Tuning a nanobody against a BlaI/MecI/CopY family regulator

Our starting design is a nanobody that sits against the strands of its target, a BlaI/MecI/CopY family transcriptional regulator from Lachnospiraceae. Every structure here, and every gain, loss or tie, is computed rather than measured.

Target: MQTLTRKEEQIMQAVWQIGHPCLISEILKKDTTLKRNTVAPGIITLTKKGYLKVDSIGKSMTRTGRAYAPIVTQHAYDEQQKLIQCVVDSQTTKDGILNYIQLLIDTNQADDAFRANLKEKIEK

Starting design: QVKLEESGGGLVQAGRSLRLSCAASEHLSSLIAVGWFRQAPGKERESVAVIITSSGKLSYADSVKGRFTISRDNAKKTLYLQMNSLKPEDTAVYYCAADVPRPDPEFSWGQGTQVTVSS

A model of the two together, with the target as the first chain:
């Protein structure tokens, strides 16, 4: 998953908060600190990076736009950012992975299926 | 600049079928979306059927669902609209349209082809 710039992440946060396929005009309404000349090219980049897709096209010929939907969910992005942060904060990548597993345990995100699979891989 | 040329329109009796064709100057896969719009006299132009080229996702106006089928032949750079069970309400100029890949979407349009459905 490619990294996002601060502005690209800000655009994605607005898209995830909207919760349905959305137009650039809806993104601008959701976060009034964003400007069209930032969002329009940013959307193209986010589509190329695999974060967004064109979901549908407007039904009339008036200011019809492309409706964009996220490919990457906010949850998936946030979980990957947590993993990356654990790795960045650790002396080695292996320590970072272990710290991330500990984080999952400490926050009750290591369900029985995950624990069983992890145990199986360790006992090989 | 994509050029679009419609054909296949005409006068047809209600309940019958027509097939519209649209020849594009570019590969359809290079466009964001391709589709058919129509405009009846005194009304706004409205979407009839659209393909999102990257996903193949189809959408239809509620008034034509089950009767019209959009399809494409990428090798021939051609878009089709099969119109079955035609009604007088389907009478309109039908336009082929393409959403080209640029930051601000603006459709490229064909010249239109007249479809007239007699009762």
């Amino acid at each position: 998953m490619q990294t996002l710039t601060r502005k690209e992440e800000q655009i994605m946060q607005a898209v995830w908060q909207i919760g349905h396929p959305c137009l650039i005009s809806e993104i601008l309404k959701k976060d009034t600190t964003l400007k069209r000349n930032t969002v329009a090219p940013g959307i193209i980049t986010l589509t190329k990076k695999g974060y967004l897709k064109v979901d549908s096209i407007g039904k009339s010929m008036t200011r019809t736009g492309r409706a964009y939907a996220p490919i990457v969910t906010q949850h998936a992005y946030d979980e990957q950012q947590k993993l990356i942060q654990c790795v960045v904060d650790s002396q080695t990548t292996k320590d970072g992975i272990l710290n991330y597993i500990q984080l999952l345990i400490d926050t009750n995100q290591a369900d029985d299926a995950f624990r069983a699979n992890l145990k199986e891989k360790i006992e090989k | 600049q994509v050029k679009l040329e419609e054909s296949g329109g005409g006068l047809v009796q209600a309940g019958r079928s027509l097939r519209l064709s649209c020849a594009a100057s570019e590969h359809l896969s290079s466009l964001i979306a391709v589709g058919w719009f129509r405009q009846a006299p005194g009304k706004e132009r409205e979407s009839v059927a659209v393909i999102i080229t990257s996903s193949g996702k189809l959408s239809y106006a509620d008034s034509v669902k089950g009767r019209f089928t959009i399809s494409r032949d990428n090798a021939k750079k051609t878009l089709y609209l099969q119109m079955n069970s035609l009604k007088p309400e389907d009478t309109a100029v039908y336009y082929c349209a393409a959403d080209v890949p640029r930051p601000d979407p603006e459709f490229s349009w064909g010249q239109g082809t007249q479809v007239t459905v007699s009762s």

Numbering runs sequentially along each chain and follows no antibody scheme. The binder's A33, V50, I52 and F107 gather around target I57, while its K57 forms a salt bridge with target D55. CDR3 surrounds target R66, offering a salt bridge from D99 and backbone hydrogen bonds from V100 and R102. The framework reaches target K59 and M61. This design is the current lead until a candidate beats it.

1. D99Y/P105N replaces an aspartate paired with target R66 and a proline resting against it. Where does this candidate stand relative to the current lead? Result: Behind it in predicted binding. The model cannot place it reliably. Both mutations alter the surroundings of target R66, so either could be responsible.

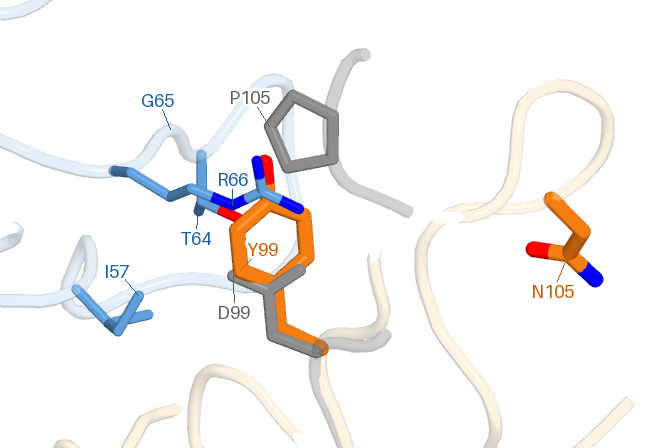
D99Y/P105N is overlaid on the earlier pose near target I57, T64, G65 and R66, with old side chains gray, new ones orange and target residues blue. Only one of the repeated predictions is pictured each time, with dashes for its possible hydrogen bonds; some don't hold up in repeat predictions, and the text doesn't count them.

2. D99R/P101S reverses the charge facing target R66 and replaces a proline that only grazes it. Would this hurt the binder's grip? Result: Yes, predicted binding weakens greatly. No dependable pose emerges. Repulsion between the two arginines is a plausible cause, though losing the proline may also loosen the loop.

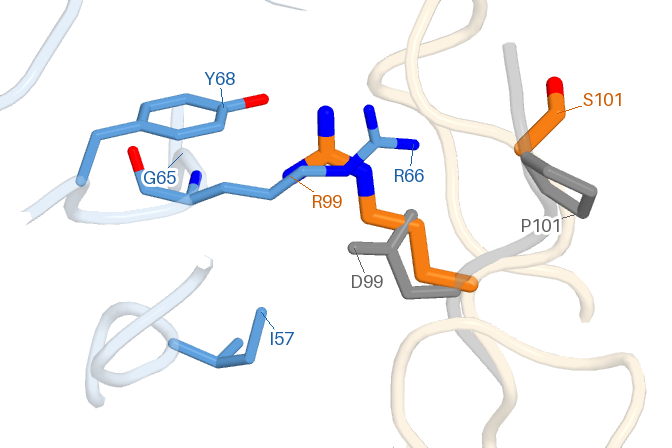
D99R/P101S is overlaid on the earlier pose near target I57, G65, R66 and Y68.

3. I52L/K57R changes CDR2, where I52 lies along target V54 to I57 and K57 bonds to the side chain and backbone of target D55. Is this a tighter or a looser binder than the current lead? Result: Looser, by prediction. Its placement is uncertain. Both mutations preserve chemical class, which suggests that shape matters at one or both positions.

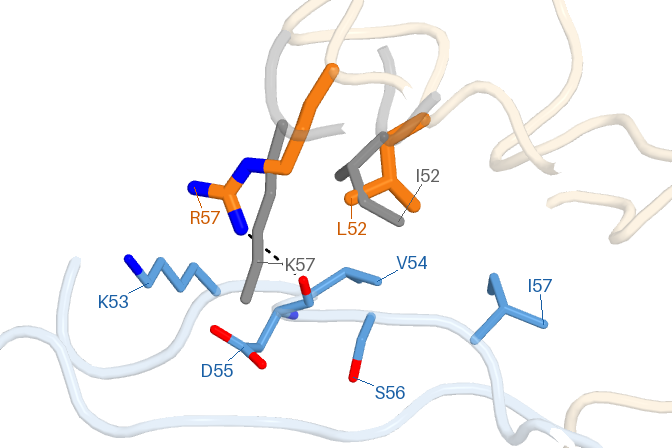
I52L/K57R is shown with target residues K53 to I57.

4. V100A/F107Y trims a valine whose backbone bonds to target R66 and adds a hydroxyl to the ring touching target I57. Where does this leave the binder? Result: About level with the current lead in modelled binding. A100 keeps the backbone bond, while Y107 keeps its packing and adds a hydrogen bond to the backbone of target G65. The binder's I52 loses touch with target I57, perhaps offsetting that gain. Neither mutation is kept.

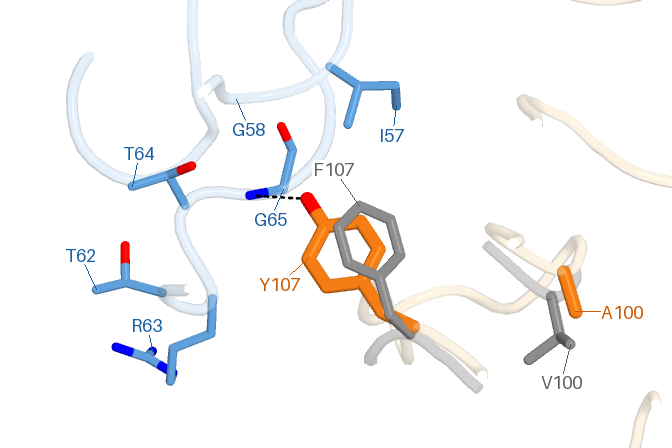
V100A/F107Y is shown with target I57, G58 and T62 to G65.

5. R102T/P105W alters two neighbours of target R66: R102 bonds to it through the backbone, and P105 leans on it. Would the grip suffer? Result: No, binding is expected to hold steady. T102 preserves the bond, and W105 spreads across target T64, G65 and R66. The binder's R45, S47 and I52 lose packing against target M61, K59 and I57, respectively, so the gains and losses may cancel. The current lead stays.

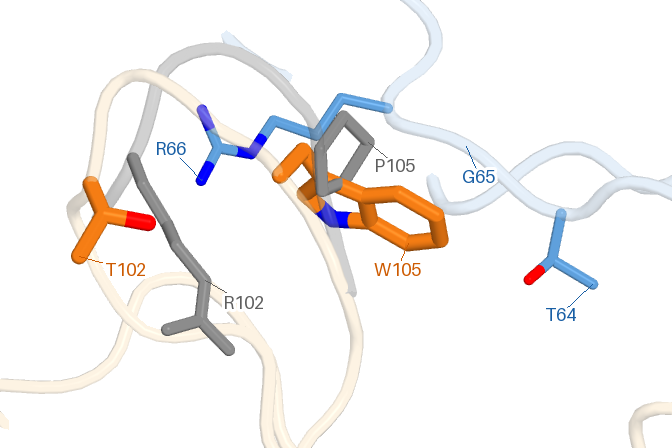
R102T/P105W appears beside target T64, G65 and R66.

6. L31F/L58E replaces leucines in CDR1 and CDR2 that have no lasting contact with the target. Is binding tighter or looser? Result: Neither; predicted affinity roughly matches the current lead. The new residues also make no consistent contact, which probably explains why a ring and a charge are tolerated. They are not carried forward.

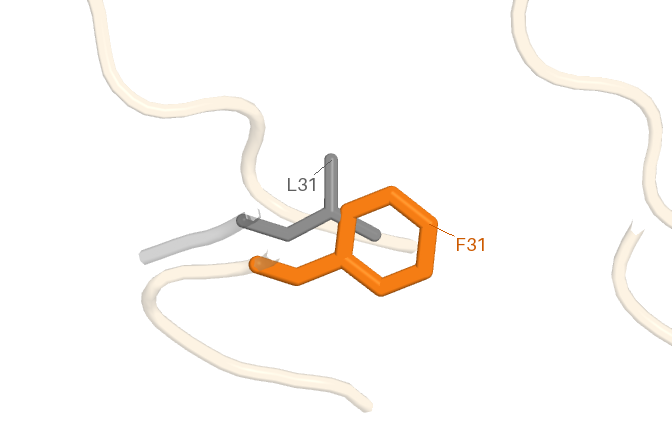
L31F is shown with no target residue near enough to draw.

7. I52S/D99Y puts a small polar residue where isoleucine covers target V54 to I57, and a ring where aspartate pairs with target R66. How does it compare with the current lead? Result: Far behind in predicted binding. The model settles on no clear arrangement. The drop exceeds that of D99Y/P105N, hinting that lost hydrophobic packing at position 52 is costly, although neither mutation is tested alone.

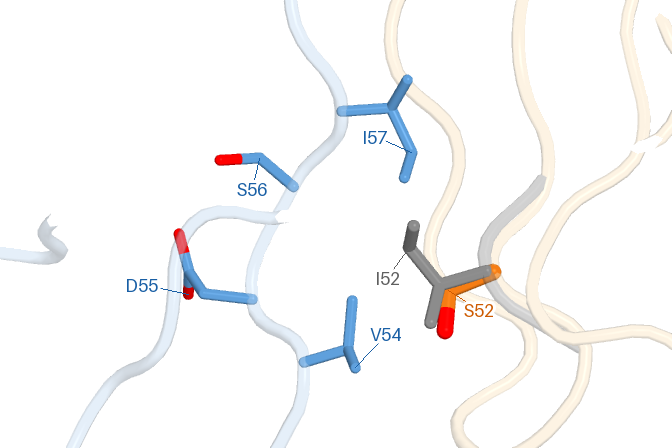
I52S is overlaid on the earlier pose beside target V54 to I57.

8. K57Y/R102E removes the lysine paired with target D55 and reverses the charge of a residue whose backbone bonds to target R66. Would this weaken the hold? Result: Yes, computed binding is weaker. The pose is too uncertain to read. Tyrosine cannot replace the salt bridge, a likely cost, but the glutamate may contribute too.

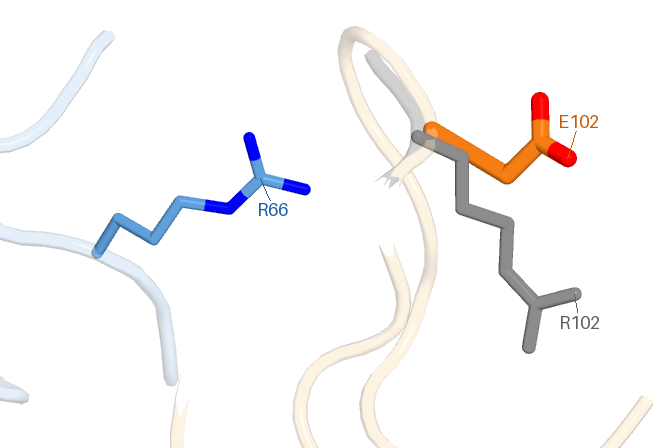
R102E is shown with target R66.

9. I52F/P103G enlarges the side chain lying along target V54 to I57 and removes a proline that brushes target A40 and R66. Does the candidate bind more tightly or more loosely? Result: Much more loosely, the model predicts. It finds no convincing placement. The ring may crowd the target strand, and glycine may leave CDR3 too flexible.

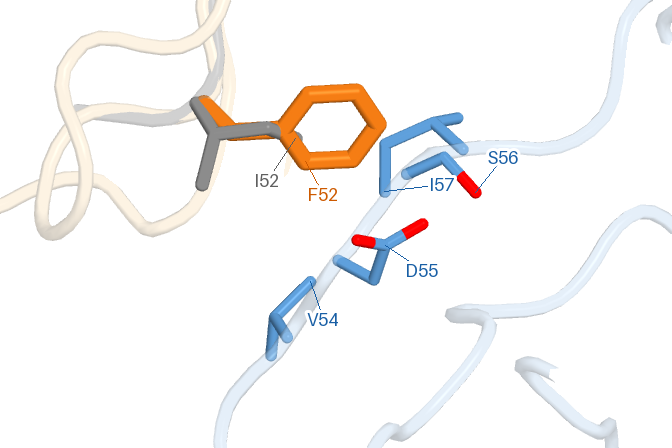
I52F is overlaid on the earlier pose next to target V54 to I57.

10. I32L/D104F reshapes the CDR1 residue touching target V54 and R66 and replaces an aspartate with no regular target contact. Where does it stand against the current lead? Result: Behind, in modelled binding. There is no trustworthy pose, so contacts cannot tell us which mutation is at fault.

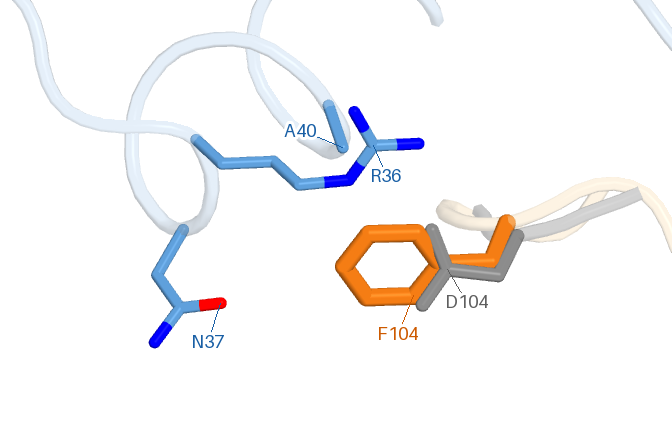
D104F is shown with target R36, N37 and A40.

11. V100L/P105E lengthens the valine whose backbone bonds to target R66 and puts an acid in place of the proline resting on that arginine. Would this hurt the grip? Result: No, predicted binding improves greatly, and this candidate becomes the current lead. L100 keeps the backbone bond. E105 lies against target R66 and Y68, hydrogen bonding to the arginine's backbone and to the tyrosine. The pose shifts: the binder's F37 meets target T64, while framework packing against target K59 and M61 is lost. Glutamate's new bonds are a likely source of the gain, though its effect is not separated from leucine's.

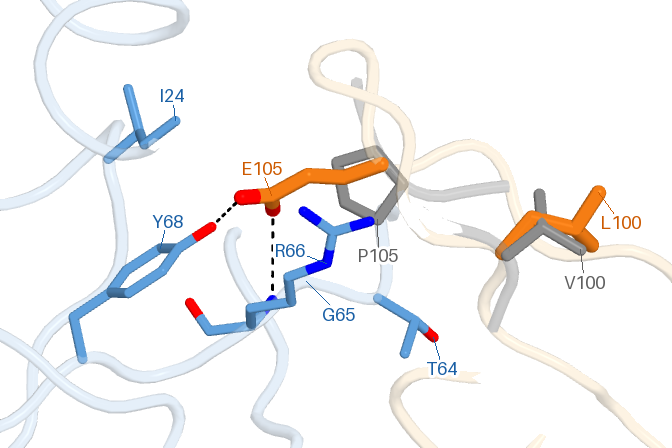
V100L/P105E is shown with target I24, T64, G65, R66 and Y68.

12. D99G/P103I, made on this new lead, removes the side chain paired with target R66 and replaces a proline now touching target I44. Is the binder tighter or looser? Result: Far looser, by prediction. No reliable complex emerges. Glycine offers the arginine no side chain, and both mutations could make the loop less rigid.

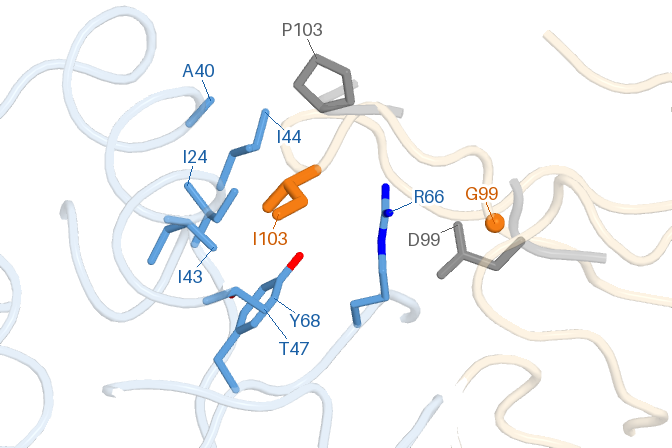
D99G/P103I appears with target A40, I44, R66 and Y68 among the surrounding residues.

13. D99N/R102G neutralizes the aspartate that forms a salt bridge with target R66 and strips the side chain from a residue whose backbone bonds to it. Where does this candidate stand? Result: Ahead in predicted binding, so it becomes the current lead. N99 hydrogen bonds to target R66 and touches target I57, G102 keeps the backbone bond, and I52 regains contact with target V54. The salt bridge thus appears dispensable here. A compact polar group may suffice, and removing the binder's arginine may ease repulsion near target R66.

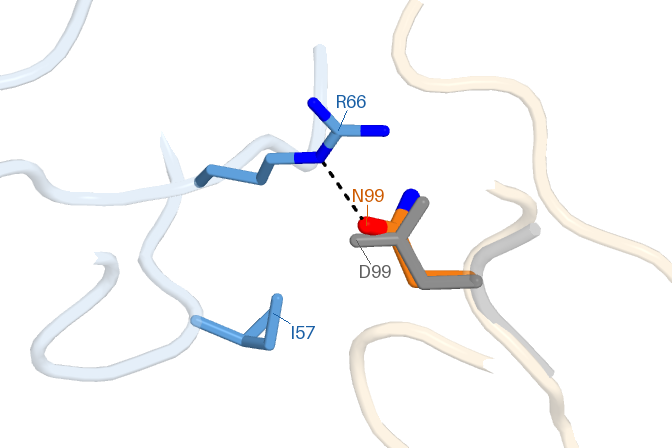
D99N is shown with target I57 and R66.

14. L100M/G102N changes two residues that hold target R66 through their backbones. Would the hold suffer? Result: Yes, binding is predicted to weaken. Both backbone bonds survive, so the contacts do not explain the loss.

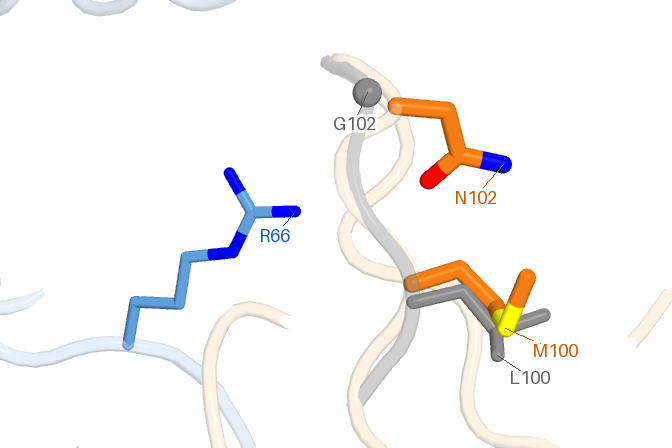
L100M/G102N is shown beside target R66.

15. I32Y/F107Q enlarges the residue against target V54 and R66 and swaps the ring on target I57 and T64 for an amide. Is it tighter or looser than the current lead? Result: Much looser in the model. Its position on the target is unresolved. Tyrosine may be too bulky, and glutamine probably covers target I57 less well than a ring does.

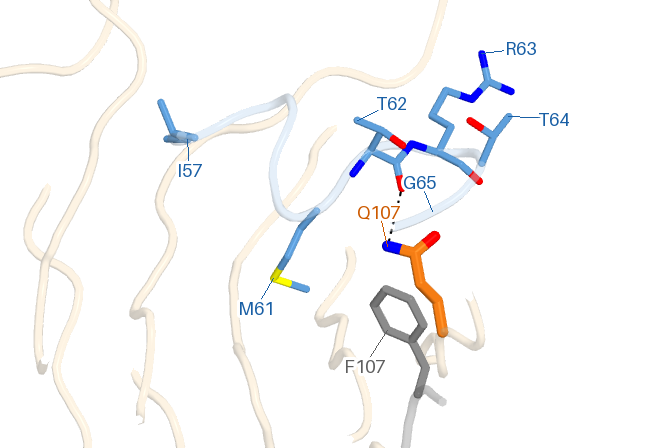
F107Q is shown with target I57 and M61 to G65.

16. L100D/P103F puts a charge on a residue whose backbone bonds to target R66, and a ring where proline touches target A40. How does it compare with the current lead? Result: Far behind in computed binding. Yet D100 keeps the bond, F103 covers target A40, P41 and I44, and the binder's E106 gains a salt bridge with target R63. N99 does lose contact with target I57, but that hardly explains so large a drop. An unfavorably placed charge or a strained loop may outweigh the added contacts.

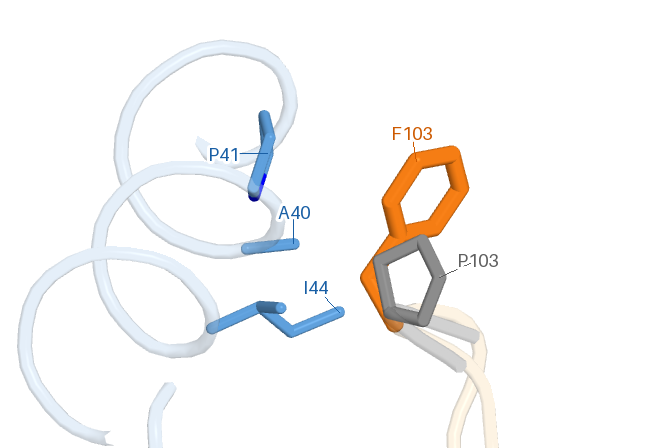
P103F is shown with target A40, P41 and I44.

17. I52R/F107Y introduces a long, charged side chain where isoleucine meets target V54 to S56, and adds a hydroxyl to the ring on target I57 and T64. Would this hurt the grip? Result: Yes, predicted binding falls sharply. The model gives no firm placement. F107Y is tolerated in candidate 4, so suspicion falls on arginine, although that comparison involves a different lead and partner mutation.

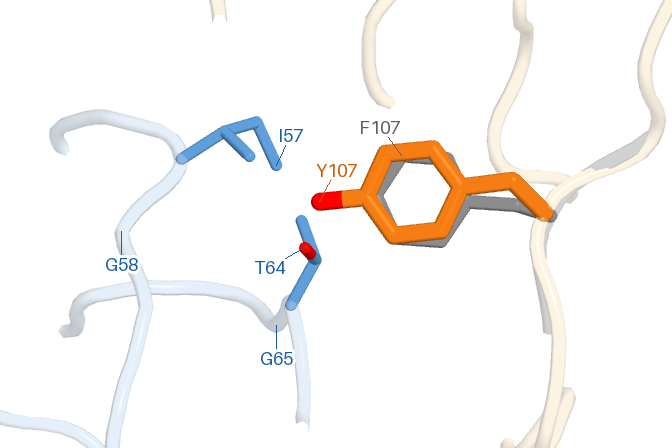
F107Y is overlaid on the earlier pose near target I57, G58, T64 and G65.

18. G102D/E105G adds an acid where glycine's backbone bonds to target R66 and removes the glutamate bonded to target R66 and Y68. Is binding tighter or looser? Result: Far looser, as computed. D102 keeps the backbone bond, but G105 only skims target R66 and loses target Y68. The binder's P103 gains contact with target I44 and a backbone bond to target R66. These apparently cannot replace the glutamate's interactions, though aspartate may carry its own cost.

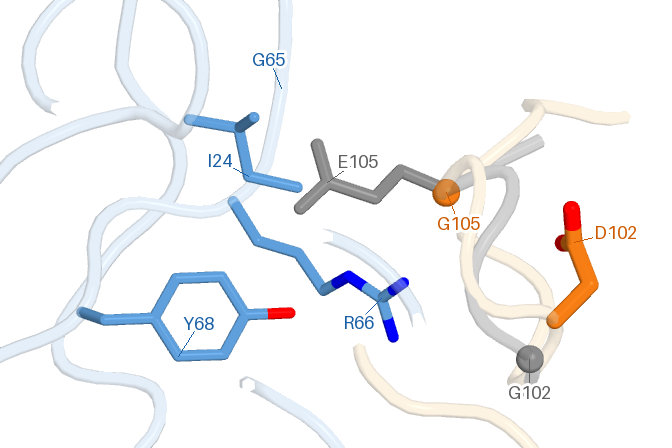
G102D/E105G is shown with target I24, G65, R66 and Y68.

The best design overall is candidate 13, which carries D99N/V100L/R102G/P105E. It is predicted to bind far better than the starting design, and its interface is modelled with moderate confidence.

Final design: QVKLEESGGGLVQAGRSLRLSCAASEHLSSLIAVGWFRQAPGKERESVAVIITSSGKLSYADSVKGRFTISRDNAKKTLYLQMNSLKPEDTAVYYCAANLPGPDEEFSWGQGTQVTVSS

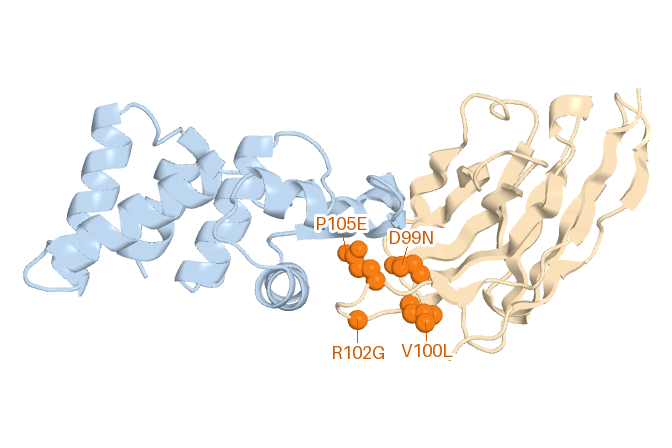
The final complex shows the target in pale blue and the binder in pale orange, with side chains changed from the start as orange spheres.

So what does this target want from a binder? The predictions favor a CDR3 fitted around target R66. That means glutamate at binder position 105, reaching the arginine's backbone and target Y68, and a compact hydrogen-bonding residue at 99, either asparagine or aspartate. Positions 100 and 102 bond through their backbones, yet their side chains still seem to matter, with leucine and glycine the favored pair.

Along the target's strands, the predictions favor keeping isoleucine at binder positions 32 and 52, an aromatic ring at 107 alongside A33 and V50 around target I57, and lysine at 57 opposite target D55. In the final model, the binder's F37, E44, P103 and D104 add support at target T64, K59, A40 and R63, respectively.

They disfavor candidates with a bulky residue or glycine at 99, any tested replacement of I32, I52, K57 or P103, aspartate at 100, or glycine at 105. Because the mutations come in pairs, each of these preferences is an inference. Nor is extra contact a goal in itself: candidates with large rings at 103 or 105 reach more of the target from those positions without any predicted gain in binding.